The surface in question is a helix and its neighboring loops on a nucleotidyltransferase domain-containing protein from Caldilineaceae, where aromatic and aliphatic side chains lie among charged ones. A 75-residue minibinder covers it. All the structures and binding changes here come from computation, not from lab measurements.

Target sequence: MATERETAVNRTTLDPAWQRFAAYVRARNAEVVRQTEAEAARSRAEAEAIAAMLRERFGATRVILFGSLARGRFRLDSDIDLAVAGLAKGDLFRAMADALEFTNRWVDIKPLEEVDPHFRLRILETGIDL

Starting binder: SMKVILTVKQMDKLIEFVKKNGYDDLAPLYEKILAKHKASKKGDKLLVSFPFDEDDSSEMAKKVRKAIKEILKEN

Modelled complex:
Amino acid sequence: MATERETAVNRTTLDPAWQRFAAYVRARNAEVVRQTEAEAARSRAEAEAIAAMLRERFGATRVILFGSLARGRFRLDSDIDLAVAGLAKGDLFRAMADALEFTNRWVDIKPLEEVDPHFRLRILETGIDL
Amino acid sequence: SMKVILTVKQMDKLIEFVKKNGYDDLAPLYEKILAKHKASKKGDKLLVSFPFDEDDSSEMAKKVRKAIKEILKEN
């Protein structure tokens, strides 16, 4: 009997080995989903802590979460994206350095006063105030 | 933000460049990135994110991009 035909049939629901492999793949995919959801929740908490720090240390008047975390499209390799109003122009790099104390992710800080008007409007309409 | 893969030695050169050119606000950021990488024990190469976009036309962004290109050429 041809091994390739048995292999093709074995990739269906007829072979116990294929069933165990398919069950393994389903369990792994469910674990990736759980990990992604857990990381999104952790990153949201980190973003909230960073927002509090930016208000306290840098006088930020508004901190808006945007990007994949705000849209519910977070991936395990995603950055934390923040738009910040009231940050003094010379403070950006220090603010970014301090933000790295709160997370192992890259934190992208965009001064709201300096982004282009179309991007600013989108952030204001679709972002999450922290 | 722009991301580049650097060795630890190349990152040291970038930090030295930033300090020598009076970009003192940027130096602490890069020093923190390098310190976090060393603590992670992830080997010699690090993925460095830069706090300026590819179309940023500021003099600092231009000079830093040029320095990165020169550092990458040296190995």

The first mutant is L29Y, in the binder's second helix, where Leu29 rests against the target's Met96, Ala97 and Trp106. Should the binder carry L29Y, its predicted affinity falls sharply. No reliable pose emerges, possibly because tyrosine's rigid ring and hydroxyl fit poorly in a nonpolar space that suits leucine. The starting design remains the running best.

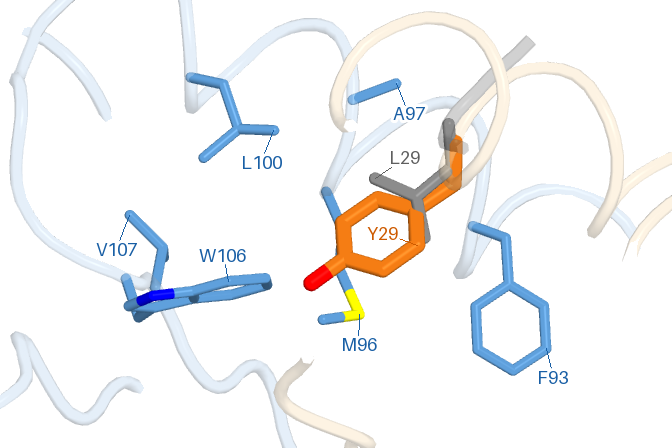
L29Y beside target Phe93, Met96, Ala97, Leu100, Trp106 and Val107, with the old side chain in gray, the new one in orange and target residues in blue. These views use one predicted model apiece and draw its polar contacts as dashes; the description keeps to bonds found in a majority of the models.

L47N changes a leucine in the binder's second strand that has no stable contact with the target. In silico, this mutant's affinity is on par with the running best, so it is not kept. Asn47 makes no contact either. Elsewhere, binder Lys36 gains packing against target Leu100 and binder Ser1 loses its hydrogen bond to target Trp106, with little net effect.

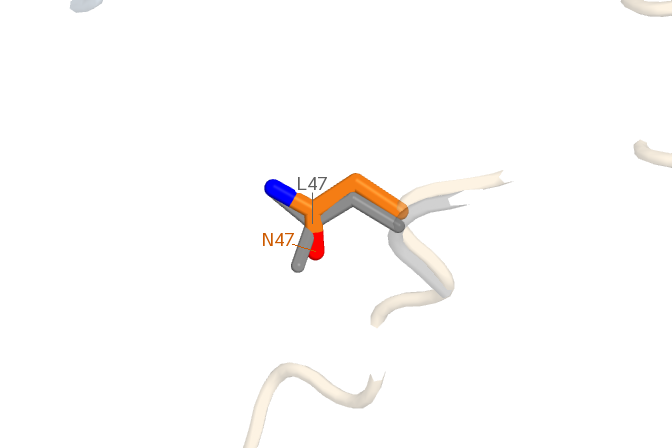
L47N, with no target residue near enough to draw.

L29E puts an acid in place of the binder leucine that touches target Met96, Ala97 and Trp106. The computed effect on binding is unfavorable. The pose becomes uncertain, and a likely reason is the cost of burying a carboxylate among nonpolar groups. Like tyrosine, glutamate departs from leucine in both shape and polarity.

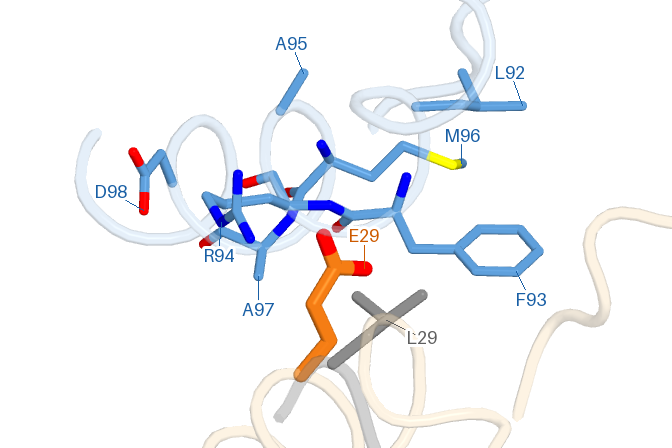
L29E laid onto the earlier design's pose, beside target residues Leu92 through Asp98.

K41G removes the side chain of a binder loop lysine that has no lasting hold on the target. This substitution is predicted to be neutral for binding and is left behind. Gly41 is also out of contact, which probably explains why losing the charge matters so little.

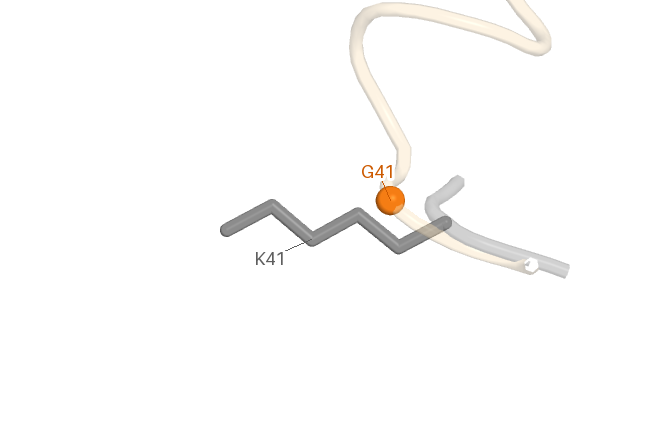
K41G, with no target residue close enough to show.

K32F alters the binder's second helix, where Lys32 packs against target Ala97, hydrogen-bonds to its backbone and forms a salt bridge with Glu101. Under K32F, modelled binding is worse. The mutant has no trustworthy pose. Phenylalanine can supply nonpolar surface but neither polar interaction, so this spot seems to suit a flexible chain with a charged tip.

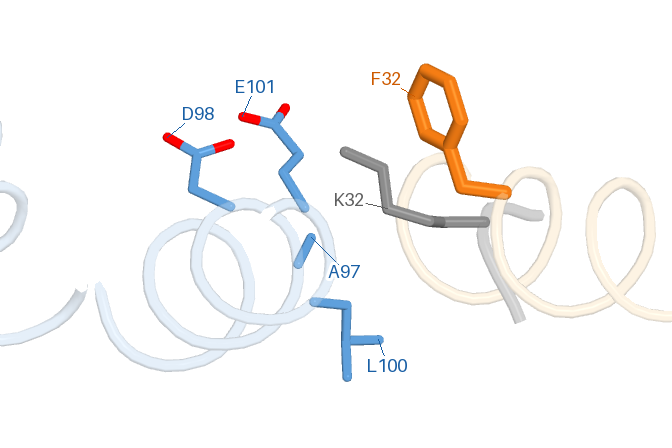
K32F laid onto the earlier design's pose, near target Ala97, Asp98, Leu100 and Glu101.

P28F replaces a proline in the same helix that makes no steady contact with the target. With P28F, the binder's predicted affinity rises, and this mutant becomes the running best. Phe28 lies against target Arg94 and Ala97, although binder Ser1 and Leu29 lose their contacts with target Trp106. The ring probably helps by covering alanine's methyl group and the aliphatic stretch of arginine. Removing a proline may also steady the helix.

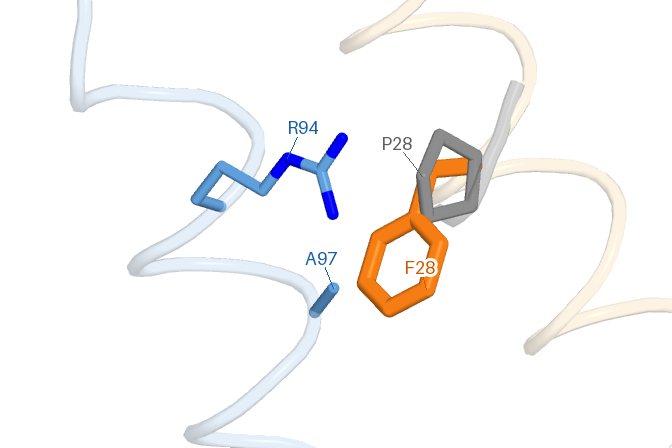
P28F next to target Arg94 and Ala97.

V8D introduces a charge in the binder's first helix, at a valine that does not engage the target. The mutant's computed affinity matches that of the running best, and it is not adopted. Asp8 finds no partner on the target, so the position appears to have little say in the interface.

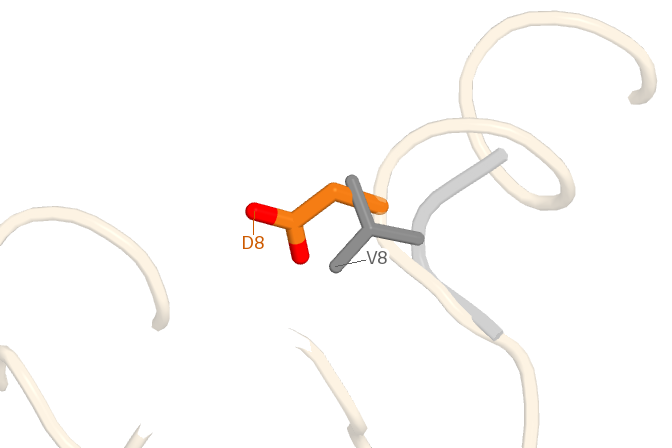
V8D, with no target residue within drawing range.

L72K sits near the end of the binder's third helix, where Leu72 has no regular contact with the target. Its predicted effect on binding is favorable, and it joins P28F in the running best. Lys72 does not engage the target either, and binder Lys32 loses its hydrogen bond to the backbone of target Ala97. The contacts do not explain the gain.

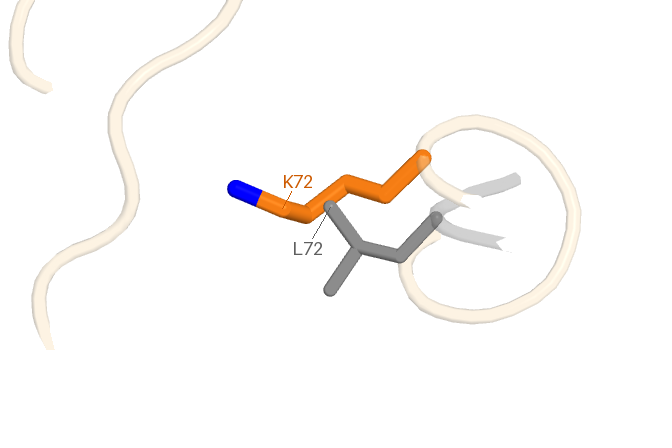
L72K, with no target residue near enough to appear.

L46Q swaps a leucine in the binder's second strand, again without a steady target contact, for a polar amide. Applied to this binder, it is expected to be neutral for binding, and the running best is unchanged. Gln46 also stays off the target, which fits the lack of effect.

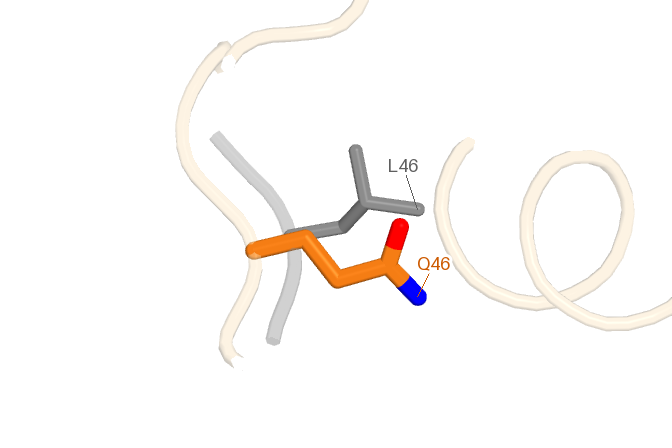
L46Q, with no target residue close enough to draw.

D25I changes the binder's second helix, where Asp25 now packs against target Phe93 and Arg94 and forms a salt bridge with the arginine. Under D25I, predicted binding is much worse. The complex has no dependable pose. Isoleucine might seem a good neighbor for Phe93, but it cannot pair with Arg94, and losing that charge pair is the likely cost.

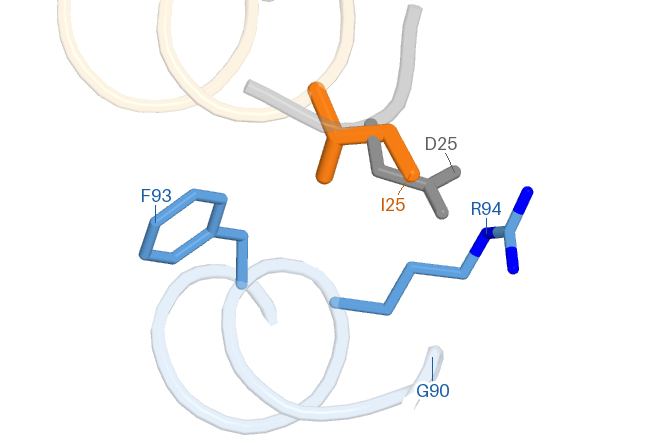
D25I beside target Gly90, Phe93 and Arg94.

K3N shortens and neutralizes a lysine in the binder's first strand that forms a salt bridge with target Asp79. Should the binder carry K3N, its affinity is expected to fall. Asn3 has no stable target contact, which suggests that pairing with this loop aspartate takes lysine's reach, its positive charge or both.

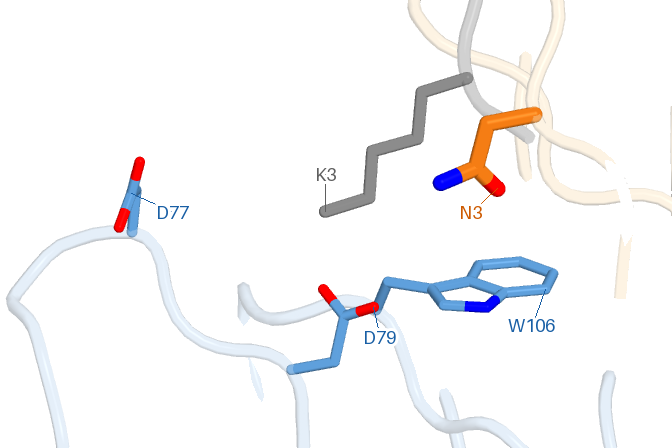
K3N near target Asp77, Asp79 and Trp106.

F28Y adds a hydroxyl to the binder ring that lies against target Arg94 and Ala97. In silico, the mutant's affinity is level with the running best, so Phe28 stays. Tyr28 touches the same two residues. The shared ring apparently does the work, and the hydroxyl is simply tolerated.

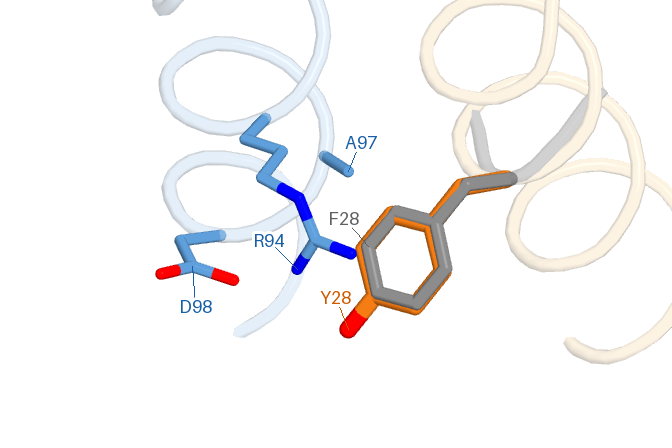
F28Y alongside target Arg94, Ala97 and Asp98.

K36S lies farther along the binder's second helix, where Lys36 hydrogen-bonds to the backbone of target Leu100 and Thr103. The modelled effect on binding is strongly unfavorable. Ser36 holds no steady contact with the target. Lysine's amino group can donate to backbone carbonyls where the target helix gives way to a loop, and serine is probably too short to reach them.

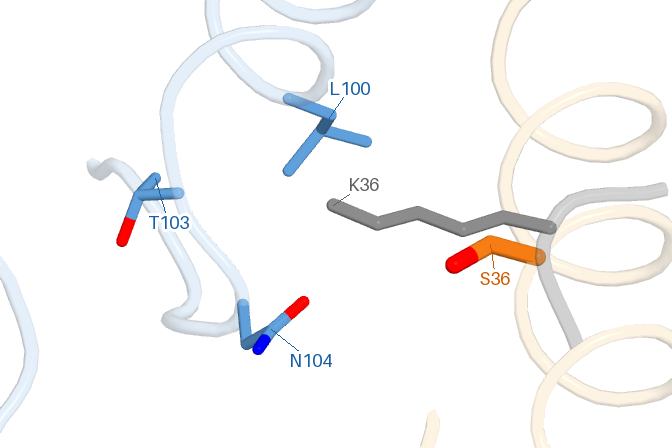
K36S near target Leu100, Thr103 and Asn104.

F52A trims a binder loop phenylalanine that, in the running best, packs against target Phe93. It is predicted to be detrimental to binding. Ala52 loses that contact, and a new hydrogen bond from binder Ser49 to target Trp106 evidently does not compensate. The ring may both cover Phe93 and help shape its own loop.

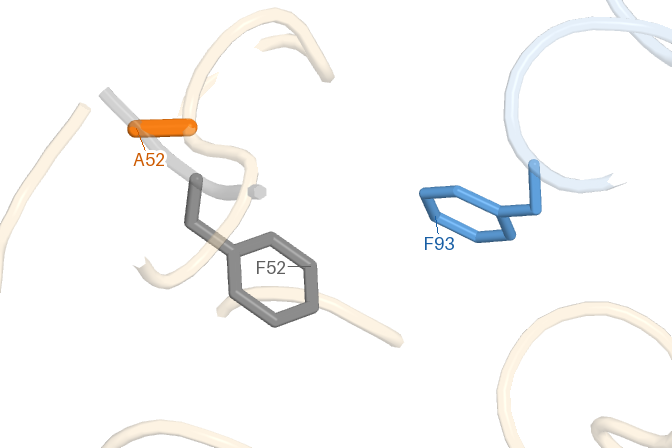
F52A next to target Phe93.

V18L slightly enlarges a residue in the binder's first helix that has no consistent target contact. Under V18L, computed binding is better, and the substitution is carried into the running best. Leu18 stays off the target, but other contacts shift. Binder Leu29 gains target Leu100 and loses Phe93, while binder Lys32 regains its hydrogen bond to the Ala97 backbone and gives up the Glu101 salt bridge. Binder Lys36 adds a hydrogen bond to target Asn104, and binder Pro51 leaves target Met96. Leucine may adjust the binder's internal packing and so reseat the second helix, though that is only an inference.

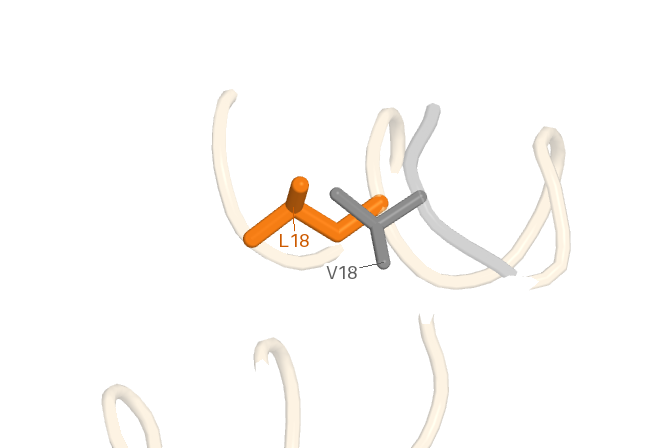
V18L, with no target residue near enough to show.

P51A replaces a binder loop proline that now sits against target Phe93 and Trp106. If the binder carries P51A, its predicted affinity drops steeply. Ala51 still touches Phe93 and trades Trp106 for Met96. That swap hardly explains so large a loss, since Pro51 has the same partners as Ala51 in the starting design. Proline's ring may matter for its snug fit against aromatic faces and for stiffening the loop.

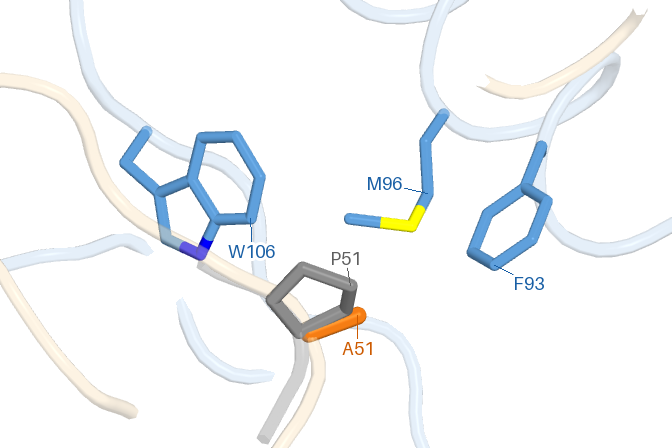
P51A among target Phe93, Met96 and Trp106.

L29W puts tryptophan where binder Leu29 now contacts target Met96, Ala97, Leu100 and Trp106. In silico, the mutant's affinity declines sharply relative to the running best. No credible pose is found. Taken with tyrosine and glutamate, this suggests that the site needs a compact, nonpolar shape, and that a larger hydrophobic surface is no substitute.

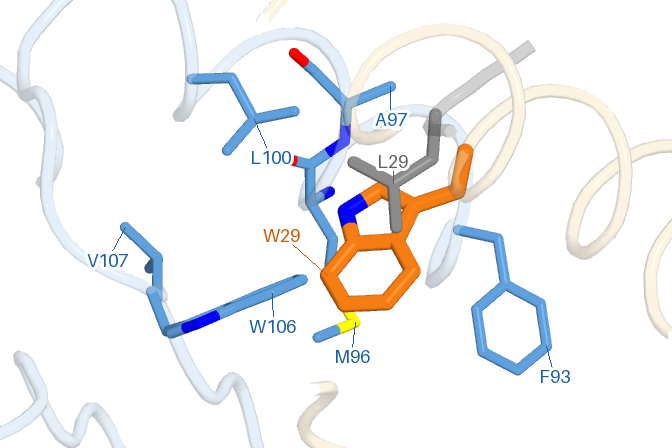
L29W beside target Phe93, Met96, Ala97, Leu100, Trp106 and Val107.

The best design overall combines P28F, L72K and V18L. It is predicted to bind far better than the starting design, and its interface is modelled with confidence.

Final binder: SMKVILTVKQMDKLIEFLKKNGYDDLAFLYEKILAKHKASKKGDKLLVSFPFDEDDSSEMAKKVRKAIKEIKKEN

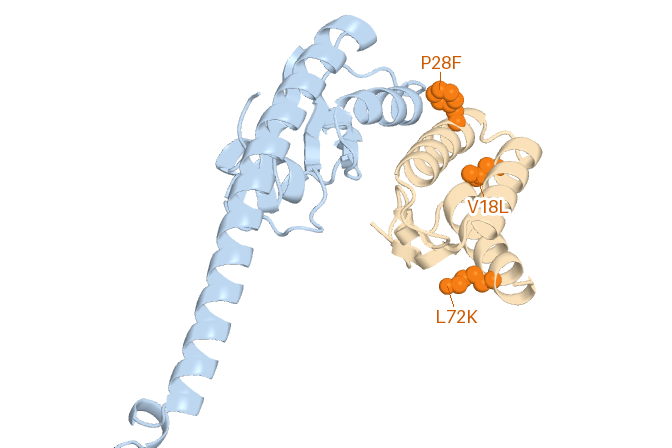
The whole final complex, with the target in pale blue, the binder in pale orange and the side chains that differ from the start as orange spheres.

For this target, the predictions favor a binder that covers the nonpolar patch of Phe93, Met96, Ala97, Leu100 and Trp106 with closely fitting side chains. On the binder, that means leucine at 29, proline at 51 and an aromatic ring at 28, where phenylalanine and tyrosine do about equally well. Phenylalanine is also preferred over alanine at 52, although its contact with target Phe93 does not persist in the final model. Binder Leu26, Ile33, Ser49 and Met60 complete the packing but are untested.

Around that patch, the predictions favor charged side chains with specific partners: binder Asp25 for target Arg94, Lys3 for Asp79, Lys32 for the Ala97 backbone, and Lys36 for Asn104 and the backbone of Leu100 and Thr103. Away from the interface, binder Leu18 and Lys72 help for less certain reasons, while the substitutions tried at 8, 41, 46 and 47 make little difference. The changes to avoid are large rings or an acid at 29, hydrophobic replacements at 25 or 32, and shorter side chains at 3, 36, 51 or 52.